A phenylalanine on a helix of plant coatomer subunit epsilon, part of the COPI vesicle coat, presents its ring to a helical minibinder of 79 residues. All structures and binding outcomes reported here come from computation, and none has been measured.

Target sequence: MRKGGAKIQEAFYIFQELCEKYTWTVPLMNGMAICYMHMGRYGEAETFLLEALNKDAKDAETISNLIVCDLHLGKPTARYMSQLKMSHPDHPLIQRSTTAESAFERAVQPFERA

Starting binder sequence: MSPGELRAAQRQFRKLRDEVVAEGMRYINAGSATRAQVQSVIDKAGETYGRYKDLVAPEEAAHFRDQSILIIAPLFDLL

Co-folded model of the target and the binder:
């Protein structure tokens, strides 16, 4: 039932109760989304993340969670990556992605003339 | 290239894509990888993209590129 996931399930109920009693804030919506992603419920996570983005369009946690969430949903991530890079160029996801992109591009080069 | 050869290439692309993603996710989930294992994921992703990007829909190729980069990035943290 909750073995291995008991802490996630308990966190989910706490966030849900807080959201029912208080104004839905960007941190609470991200907390709910993280719980849904751990449960594999990426569509529901995306709903909360899009609402969080509507409240704060430049929030780095929201944008980065949307990138991860949409990757799992098979959706394009390029627009959110561009948004994160523009507003938070030093974000760890951008830094790691820049290094990874360079390595990927070097690995592609021998095959591009095909 | 005949329509049959194109469909076969597209099936091969999707097979190789799934193998690259599965290998990379396996190392991420294990929390460990050797330099050779990380390089293997990078090389397979690069070869698969380079060989097949013009044989599949542009959106499909772009998605695999983005997916590969987001999988490779955390692999560097394992080194």
């Amino acid at each position: 039932m909750r073995k291995g996931g008991a802490k996630i399930q308990e966190a989910f109920y706490i966030f849900q109760e807080l959201c029912e009693k208080y104004t839905w804030t960007v941190p609470l919506m991200n907390g709910m989304a993280i719980c849904y992603m751990h449960m594999g419920r990426y569509g529901e996570a995306e709903t909360f993340l899009l609402e969080a983005l509507n409240k704060d369009a430049k929030d780095a946690e929201t944008i980065s969670n949307l990138i991860v969430c949409d990757l799992h949903l098979g959706k394009p991530t390029a627009r959110y990556m561009s948004q994160l890079k523009m507003s938070h160029p030093d974000h760890p996801l951008i830094q790691r992605s820049t290094t990874a992109e360079s390595a990927f591009e070097r690995a592609v080069q021998p095959f591009e003339r095909a | 290239m005949s329509p049959g050869e194109l469909r076969a290439a597209q099936r091969q692309f999707r097979k190789l894509r799934d193998e690259v993603v599965a290998e990379g996710m396996r190392y991420i989930n294990a929390g460990s990888a050797t330099r050779a294992q990380v390089q293997s994921v990078i090389d397979k992703a690069g070869e698969t993209y380079g060989r097949y990007k013009d044989l599949v829909a542009p959106e499909e190729a772009a998605h695999f590129r983005d997916q590969s980069i987001l999988i490779i990035a955390p692999l560097f943290d394992l080194l």

That phenylalanine is the target's F104, which initially meets the binder's second and third helices. The target's F111 lies farther along the same helix, and its R96, E101 and E105 form salt bridges with the binder. Every substitution below is made in the binder, on the best design so far.

## Design 1: G46T+Y49F+D54M

In our computational screen, G46T+Y49F+D54M is predicted to strengthen binding. On helix 2, G46 only grazes the target, whereas T46 rests against its F104, A107 and V108, plausibly filling space that glycine leaves empty. Y49F keeps the target's F104 but loses V108, and position 54 stays off the interface. Nearby, the binder's K53 gains a salt bridge to the target's E112. This design cannot apportion the credit, and all three substitutions are carried forward.

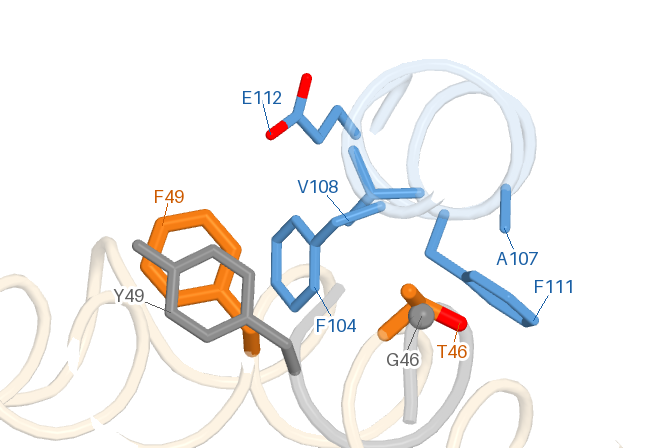
G46T and Y49F near the target's F104, A107, V108, F111 and E112, with old side chains gray, new ones orange and target residues blue. Each close-up shows one of several predicted models, with close polar atoms joined by dashes; a bond that most other predictions lack is treated as absent in the text.

## Design 2: E47D

The E47D variant looks like a much weaker binder than the best design so far in the predictions. Both acids touch the target's F111 from helix 2, although the binder's K53 stops packing against the target's E112. The shorter aspartate may cover the ring less well, but the contacts hardly explain so large an effect. E47 stays.

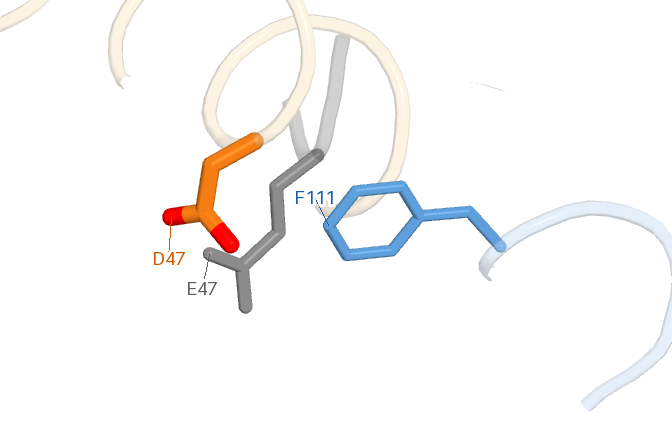
E47D beside the target's F111.

## Design 3: F49G+I69V

F49G+I69V lowers predicted affinity sharply. Both F49 and, on helix 3, I69 lie against the target's F104, and neither replacement reaches it, although V69 keeps the target's S97, A100 and E101. Stripping nonpolar surface from around the ring is a likely cause, and glycine may also destabilize helix 2. Neither substitution is kept.

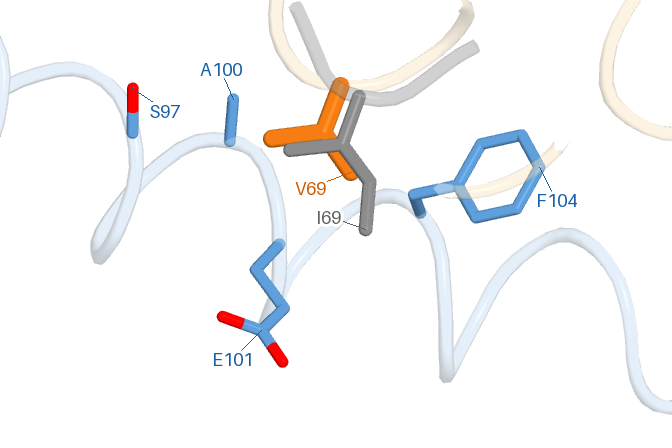
I69V with the target's S97, A100, E101 and F104.

## Design 4: P3A+D66E+F76L

P3A+D66E+F76L is predicted to weaken binding greatly. Position 3, on helix 1, is away from the interface. On helix 3, E66 forms hydrogen bonds to the target's T77 and the backbone of A78, which D66 only brushes. F76L trades the target's A103 for T99 while keeping A100. These contacts do not account for the loss, and the set is dropped.

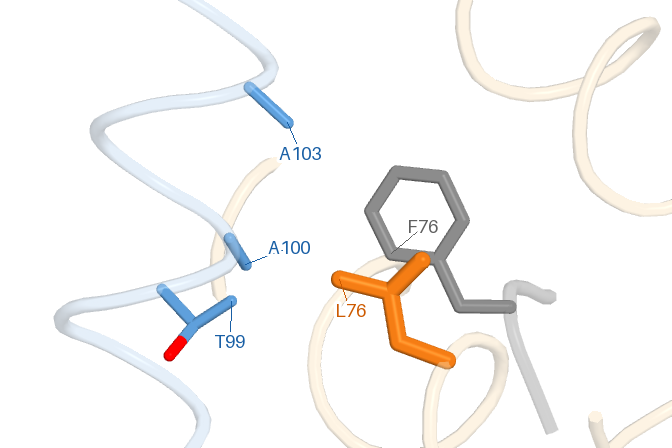
F76L with the target's T99, A100 and A103.

## Design 5: F76H

The F76H variant is modelled as a stronger binder than the best design so far. F76 lies against the target's A100 and A103, while the more polar histidine makes no persistent contact. Elsewhere, the binder's F49 regains the target's V108 and its I72 regains F104, as I69 and I72 leave A100. The change may let the binder settle more closely around F104. H76 is carried forward.

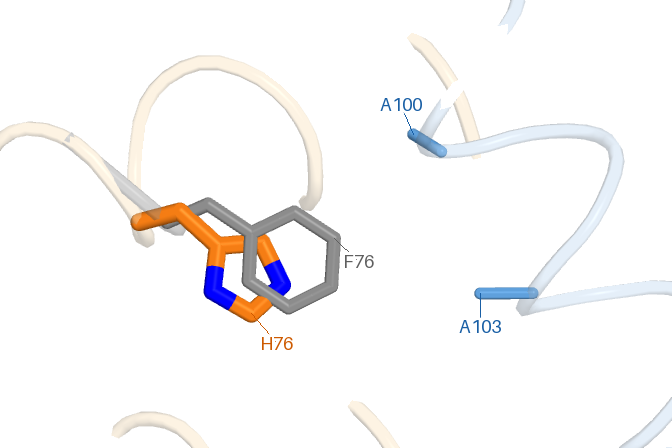
F76H near the target's A100 and A103.

## Design 6: T46G

Reverting with T46G lowers computed affinity sharply. Threonine's firm contact with the target's F104, A107 and V108 gives way to a glancing one, and the binder's H63 loses its hydrogen bond to the backbone of the target's G74. This isolates one substitution from design 1 and supports the inference that a small side chain usefully fills this space. T46 is retained.

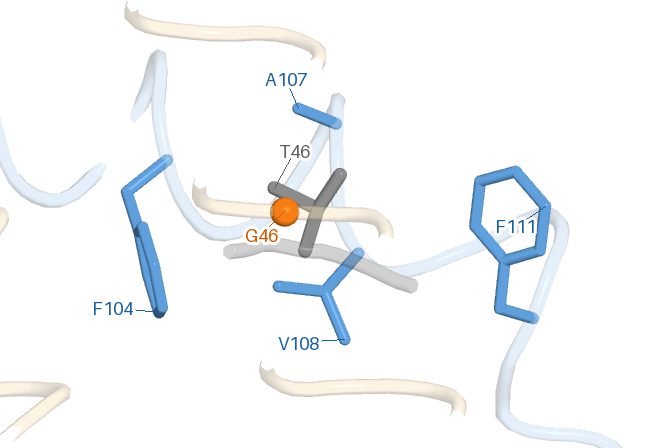
T46G with the target's F104, A107, V108 and F111.

## Design 7: H63F+D77Q

In the screen, H63F+D77Q is predicted to weaken binding. F63 lies along the target's loop at G74, K75 and P76, but cannot make histidine's hydrogen bond to the G74 backbone. Q77 still touches the target's R96 but lacks the charge for aspartate's salt bridge. Either polar loss on helix 3 could be responsible, and neither substitution is adopted.

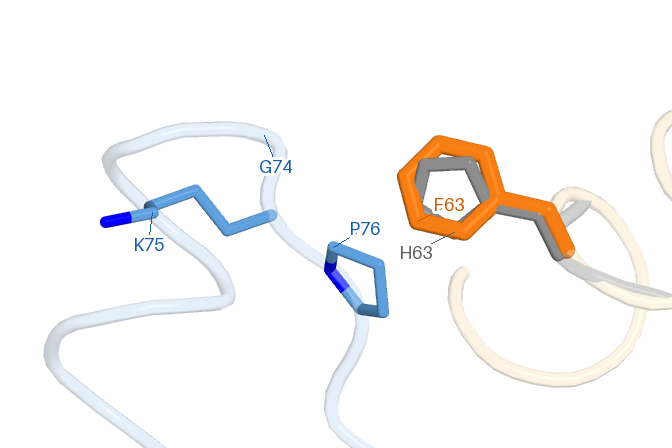
H63F beside the target's G74, K75 and P76.

## Design 8: R51E

The R51E variant looks far weaker than the best design so far in the model. R51, on helix 2, only skims the target's F111, and E51 instead makes a backbone hydrogen bond to the target's R113. A new negative charge near the target's E112 may be unfavorable, though the contacts leave the size of the loss unexplained. R51 stays.

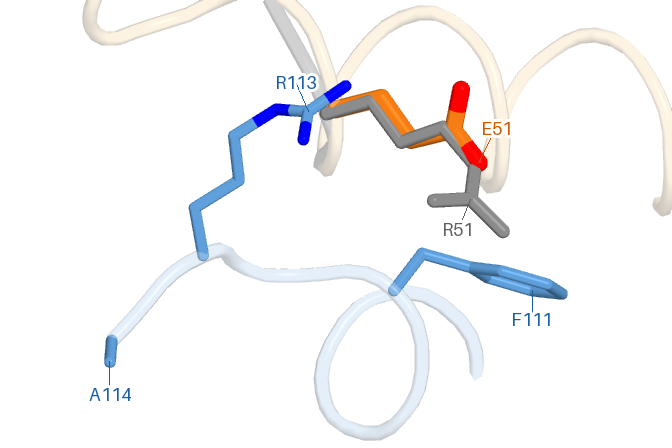
R51E with the target's F111, R113 and A114.

## Design 9: R51L+I69A

R51L+I69A greatly reduces predicted affinity. The variant cannot be placed reliably on the target, so its contacts are unknown. It removes the arginine near the target's F111 and most of the side chain that meets the target's S97, E101 and F104. Either loss could matter, and both substitutions are discarded.

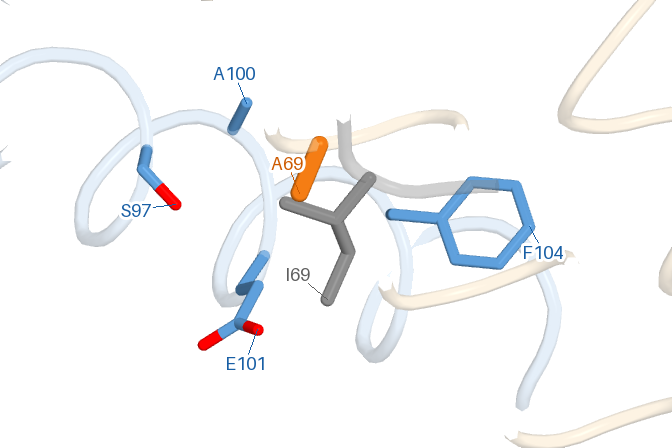
I69A with the target's S97, A100, E101 and F104.

## Design 10: A45M

A45M is predicted to weaken binding. Alanine at this helix 2 position is at the fringe of the target's F104, and methionine comes no closer to a firm contact. The longer, flexible side chain apparently adds bulk without useful packing, although the contacts show no clear cause for the decline. A45 remains.

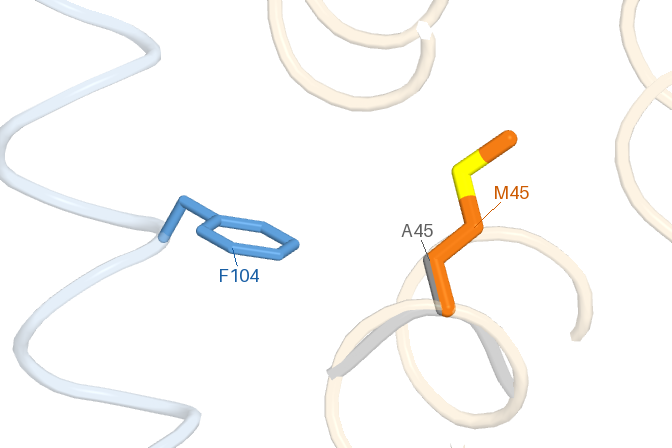
A45M near the target's F104.

## Design 11: M25D+S68L+D77I

The M25D+S68L+D77I variant is predicted to bind far less well than the best design so far. Its position on the target is uncertain, so only the former contacts can guide interpretation. M25D puts a charge where helix 1 meets the target's L71 and H72, S68L adds bulk beside the target's F104, and D77I removes the acid paired with the target's R96. Any could contribute, and none is kept.

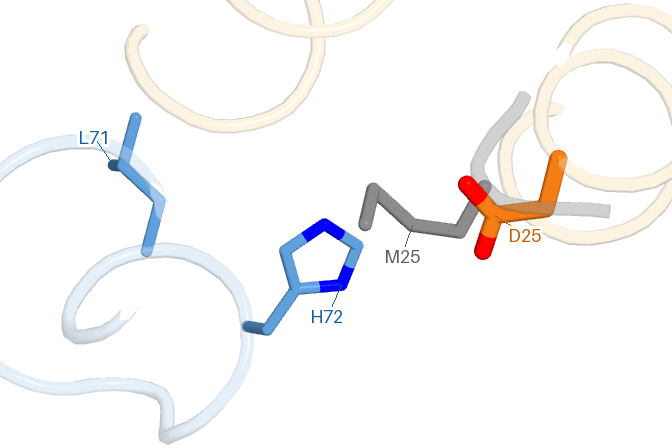
M25D with the target's L71 and H72.

## Design 12: I69V

On its own, I69V lowers modelled affinity sharply. Valine still touches the target's S97, E101 and F104, and adds A100. It is only one carbon smaller than isoleucine, so the fit may depend on close packing that the identity of its neighbors does not reveal. This loss could also contribute to designs 3 and 9, which both shorten the same side chain. I69 is retained.

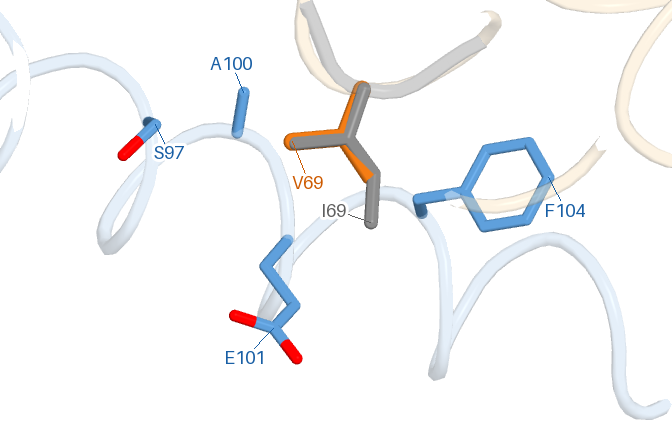
I69V among the target's S97, A100, E101 and F104.

## Design 13: I72R

The screen predicts that I72R weakens binding greatly. From helix 3, I72 sits against the target's F104, whereas arginine leaves the ring and lies over the target's A100 and A103. The likely costs are the lost hydrophobic contact and a charge placed beside alanines that cannot pair with it. I72 stays.

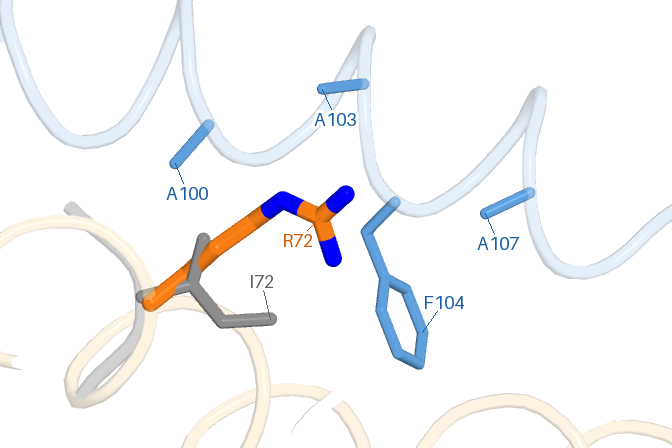
I72R with the target's A100, A103, F104 and A107.

## Design 14: E47H+R65D

The E47H+R65D variant looks like a much poorer binder than the best design so far, and its computed placement is unreliable. E47 normally touches the target's F111, while R65, on helix 3, lies against the target's F104 and forms salt bridges with E101 and E105. Aspartate would probably repel those glutamates, but its effect cannot be separated from that of E47H. Both are dropped.

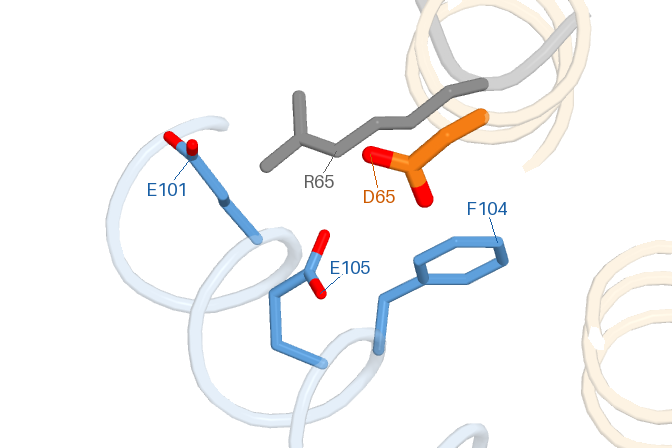
R65D, with the variant laid onto the earlier design's pose, near the target's E101, F104 and E105.

## Design 15: T46G+F49Y+D77Q

T46G+F49Y+D77Q cuts predicted affinity substantially. Glycine again loosens contact with the target's F104, A107 and V108, and Q77 again forfeits the salt bridge to the target's R96. Y49 reaches the same target residues as F49, namely F104 and V108. Since T46G alone produces a large predicted loss, this design says little about the tyrosine. None is carried forward.

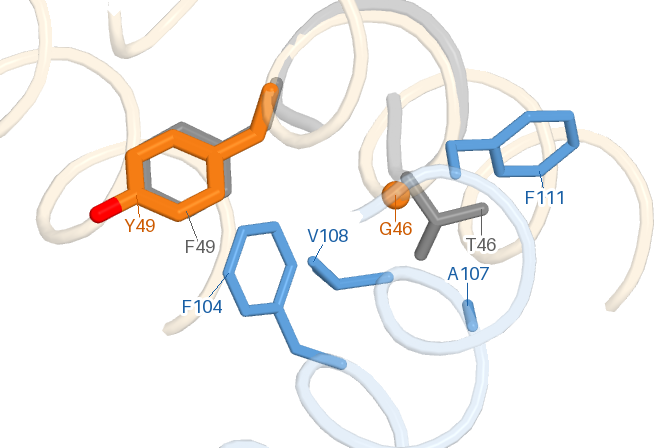
T46G and F49Y with the target's F104, A107, V108 and F111.

## Design 16: E47Q+F49Q

E47Q+F49Q is expected to weaken binding greatly. Q47 still meets the target's F111, and Q49 still meets its F104 and V108, so no contact partner is lost. A polar amide probably suits that nonpolar pair less well than an aromatic ring, and the missing charge at position 47 may also matter. E47 and F49 remain.

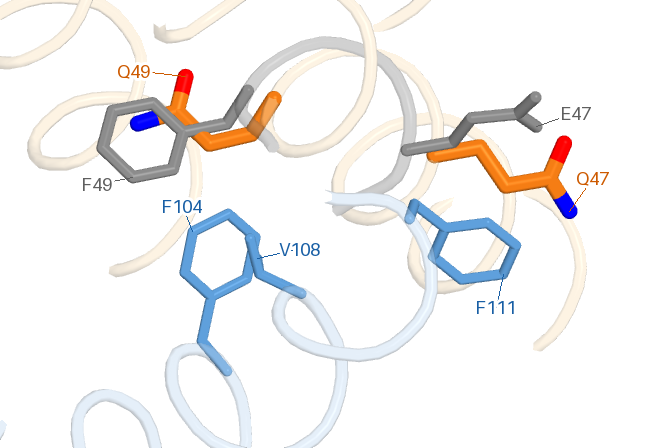
F49Q and E47Q with the target's F104, V108 and F111.

## Design 17: A73L+P74M

The A73L+P74M variant is predicted to bind better than the best design so far. A73 touches only the target's R96, while L73 extends across R96, S97 and A100 and makes a backbone hydrogen bond to R96. P74 has no lasting contact, and M74 lightly brushes the target's V68, L71 and H72. The binder's I69 and L70 lose the target's S97 and M81, respectively. Fuller packing by leucine or removal of a proline from helix 3 could explain the gain, and both substitutions are carried forward.

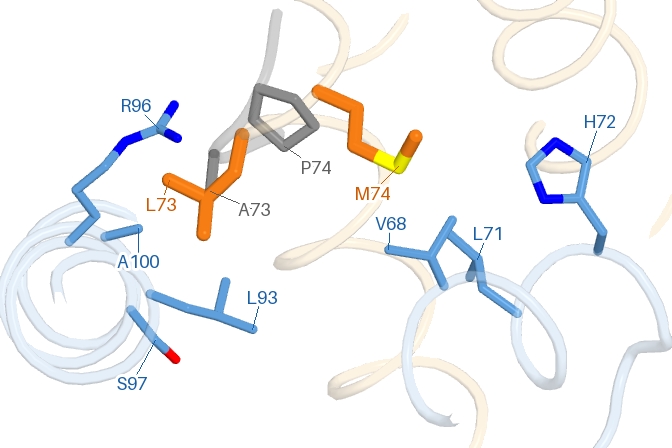
A73L and P74M with the target's V68, L71, H72, L93, R96, S97 and A100.

## Design 18: L55D+S68D+L73I

L55D+S68D+L73I leaves predicted affinity about the same. D55 forms a salt bridge from helix 2 to the target's R113, where leucine has no stable contact. D68 touches the target's F104 as serine does, and I73 keeps leucine's partners while adding the target's L93. Meanwhile, the binder's R51 loses the target's F111, and its H63 loses the hydrogen bond to the target's G74. Gains and losses may cancel, and the set is not adopted.

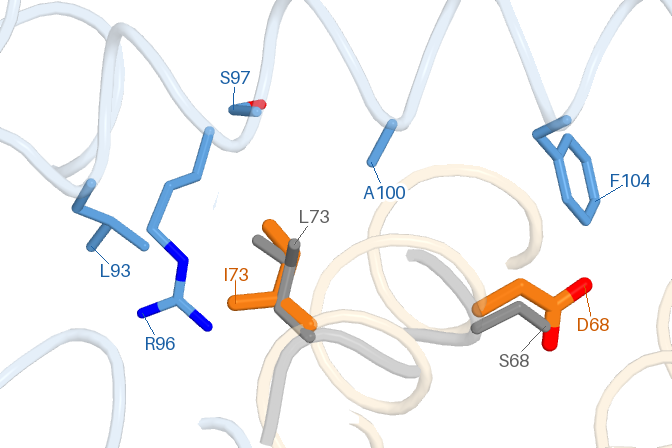
L73I and S68D with the target's L93, R96, S97, A100 and F104.

## The final design

The best overall is design 17, which carries G46T+Y49F+D54M+A73L+P74M+F76H. It is predicted to bind far better than the starting binder, and its interface is modelled with confidence.

Final binder sequence: MSPGELRAAQRQFRKLRDEVVAEGMRYINAGSATRAQVQSVIDKATETFGRYKMLVAPEEAAHFRDQSILIILMLHDLL

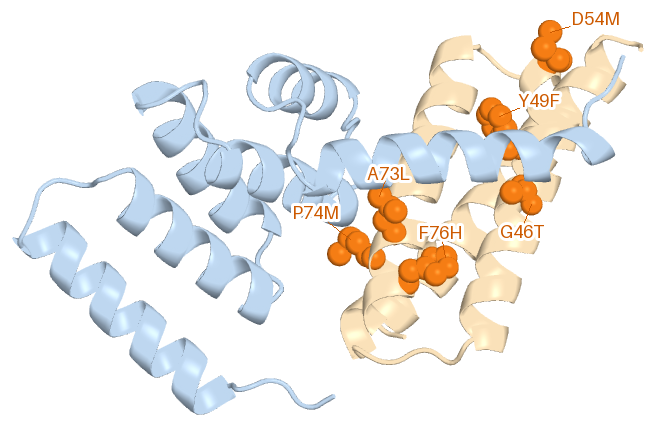
The final complex, with the target pale blue, the binder pale orange and side chains that differ from the start as orange spheres.

## What the target wants from a binder

The predictions favor close, largely nonpolar packing around the target's F104, supplied by the binder's T46, F49, I69 and I72. Single substitutions support threonine over glycine at 46, isoleucine over valine at 69 and isoleucine over arginine at 72. An aromatic ring at 49 appears preferable, though it is only changed alongside other positions. Bulk is not favored everywhere, since alanine outperforms methionine at 45 and histidine outperforms phenylalanine at 76.

Around this core, the favored designs keep the binder's E47 and R51 beside the target's F111. They also pair the binder's R65, K53 and D77 with the target's E105, E112 and R96, respectively, and use H63 to hydrogen-bond to the target's G74 backbone, although none of these pairings is tested alone. The binder's M25 and L70 meet the target's L71 with nonpolar side chains. Leucine or isoleucine at 73 appears to suit the target's R96, S97 and A100, with the leucine accompanied by removal of the proline at 74.

The predictions argue against shrinking the side chains around the target's F104, placing arginine at binder position 72, shortening the acid at 47 or reversing the charge at 51. With less certainty, they also disfavor an acid at 65 and loss of the acid at 77.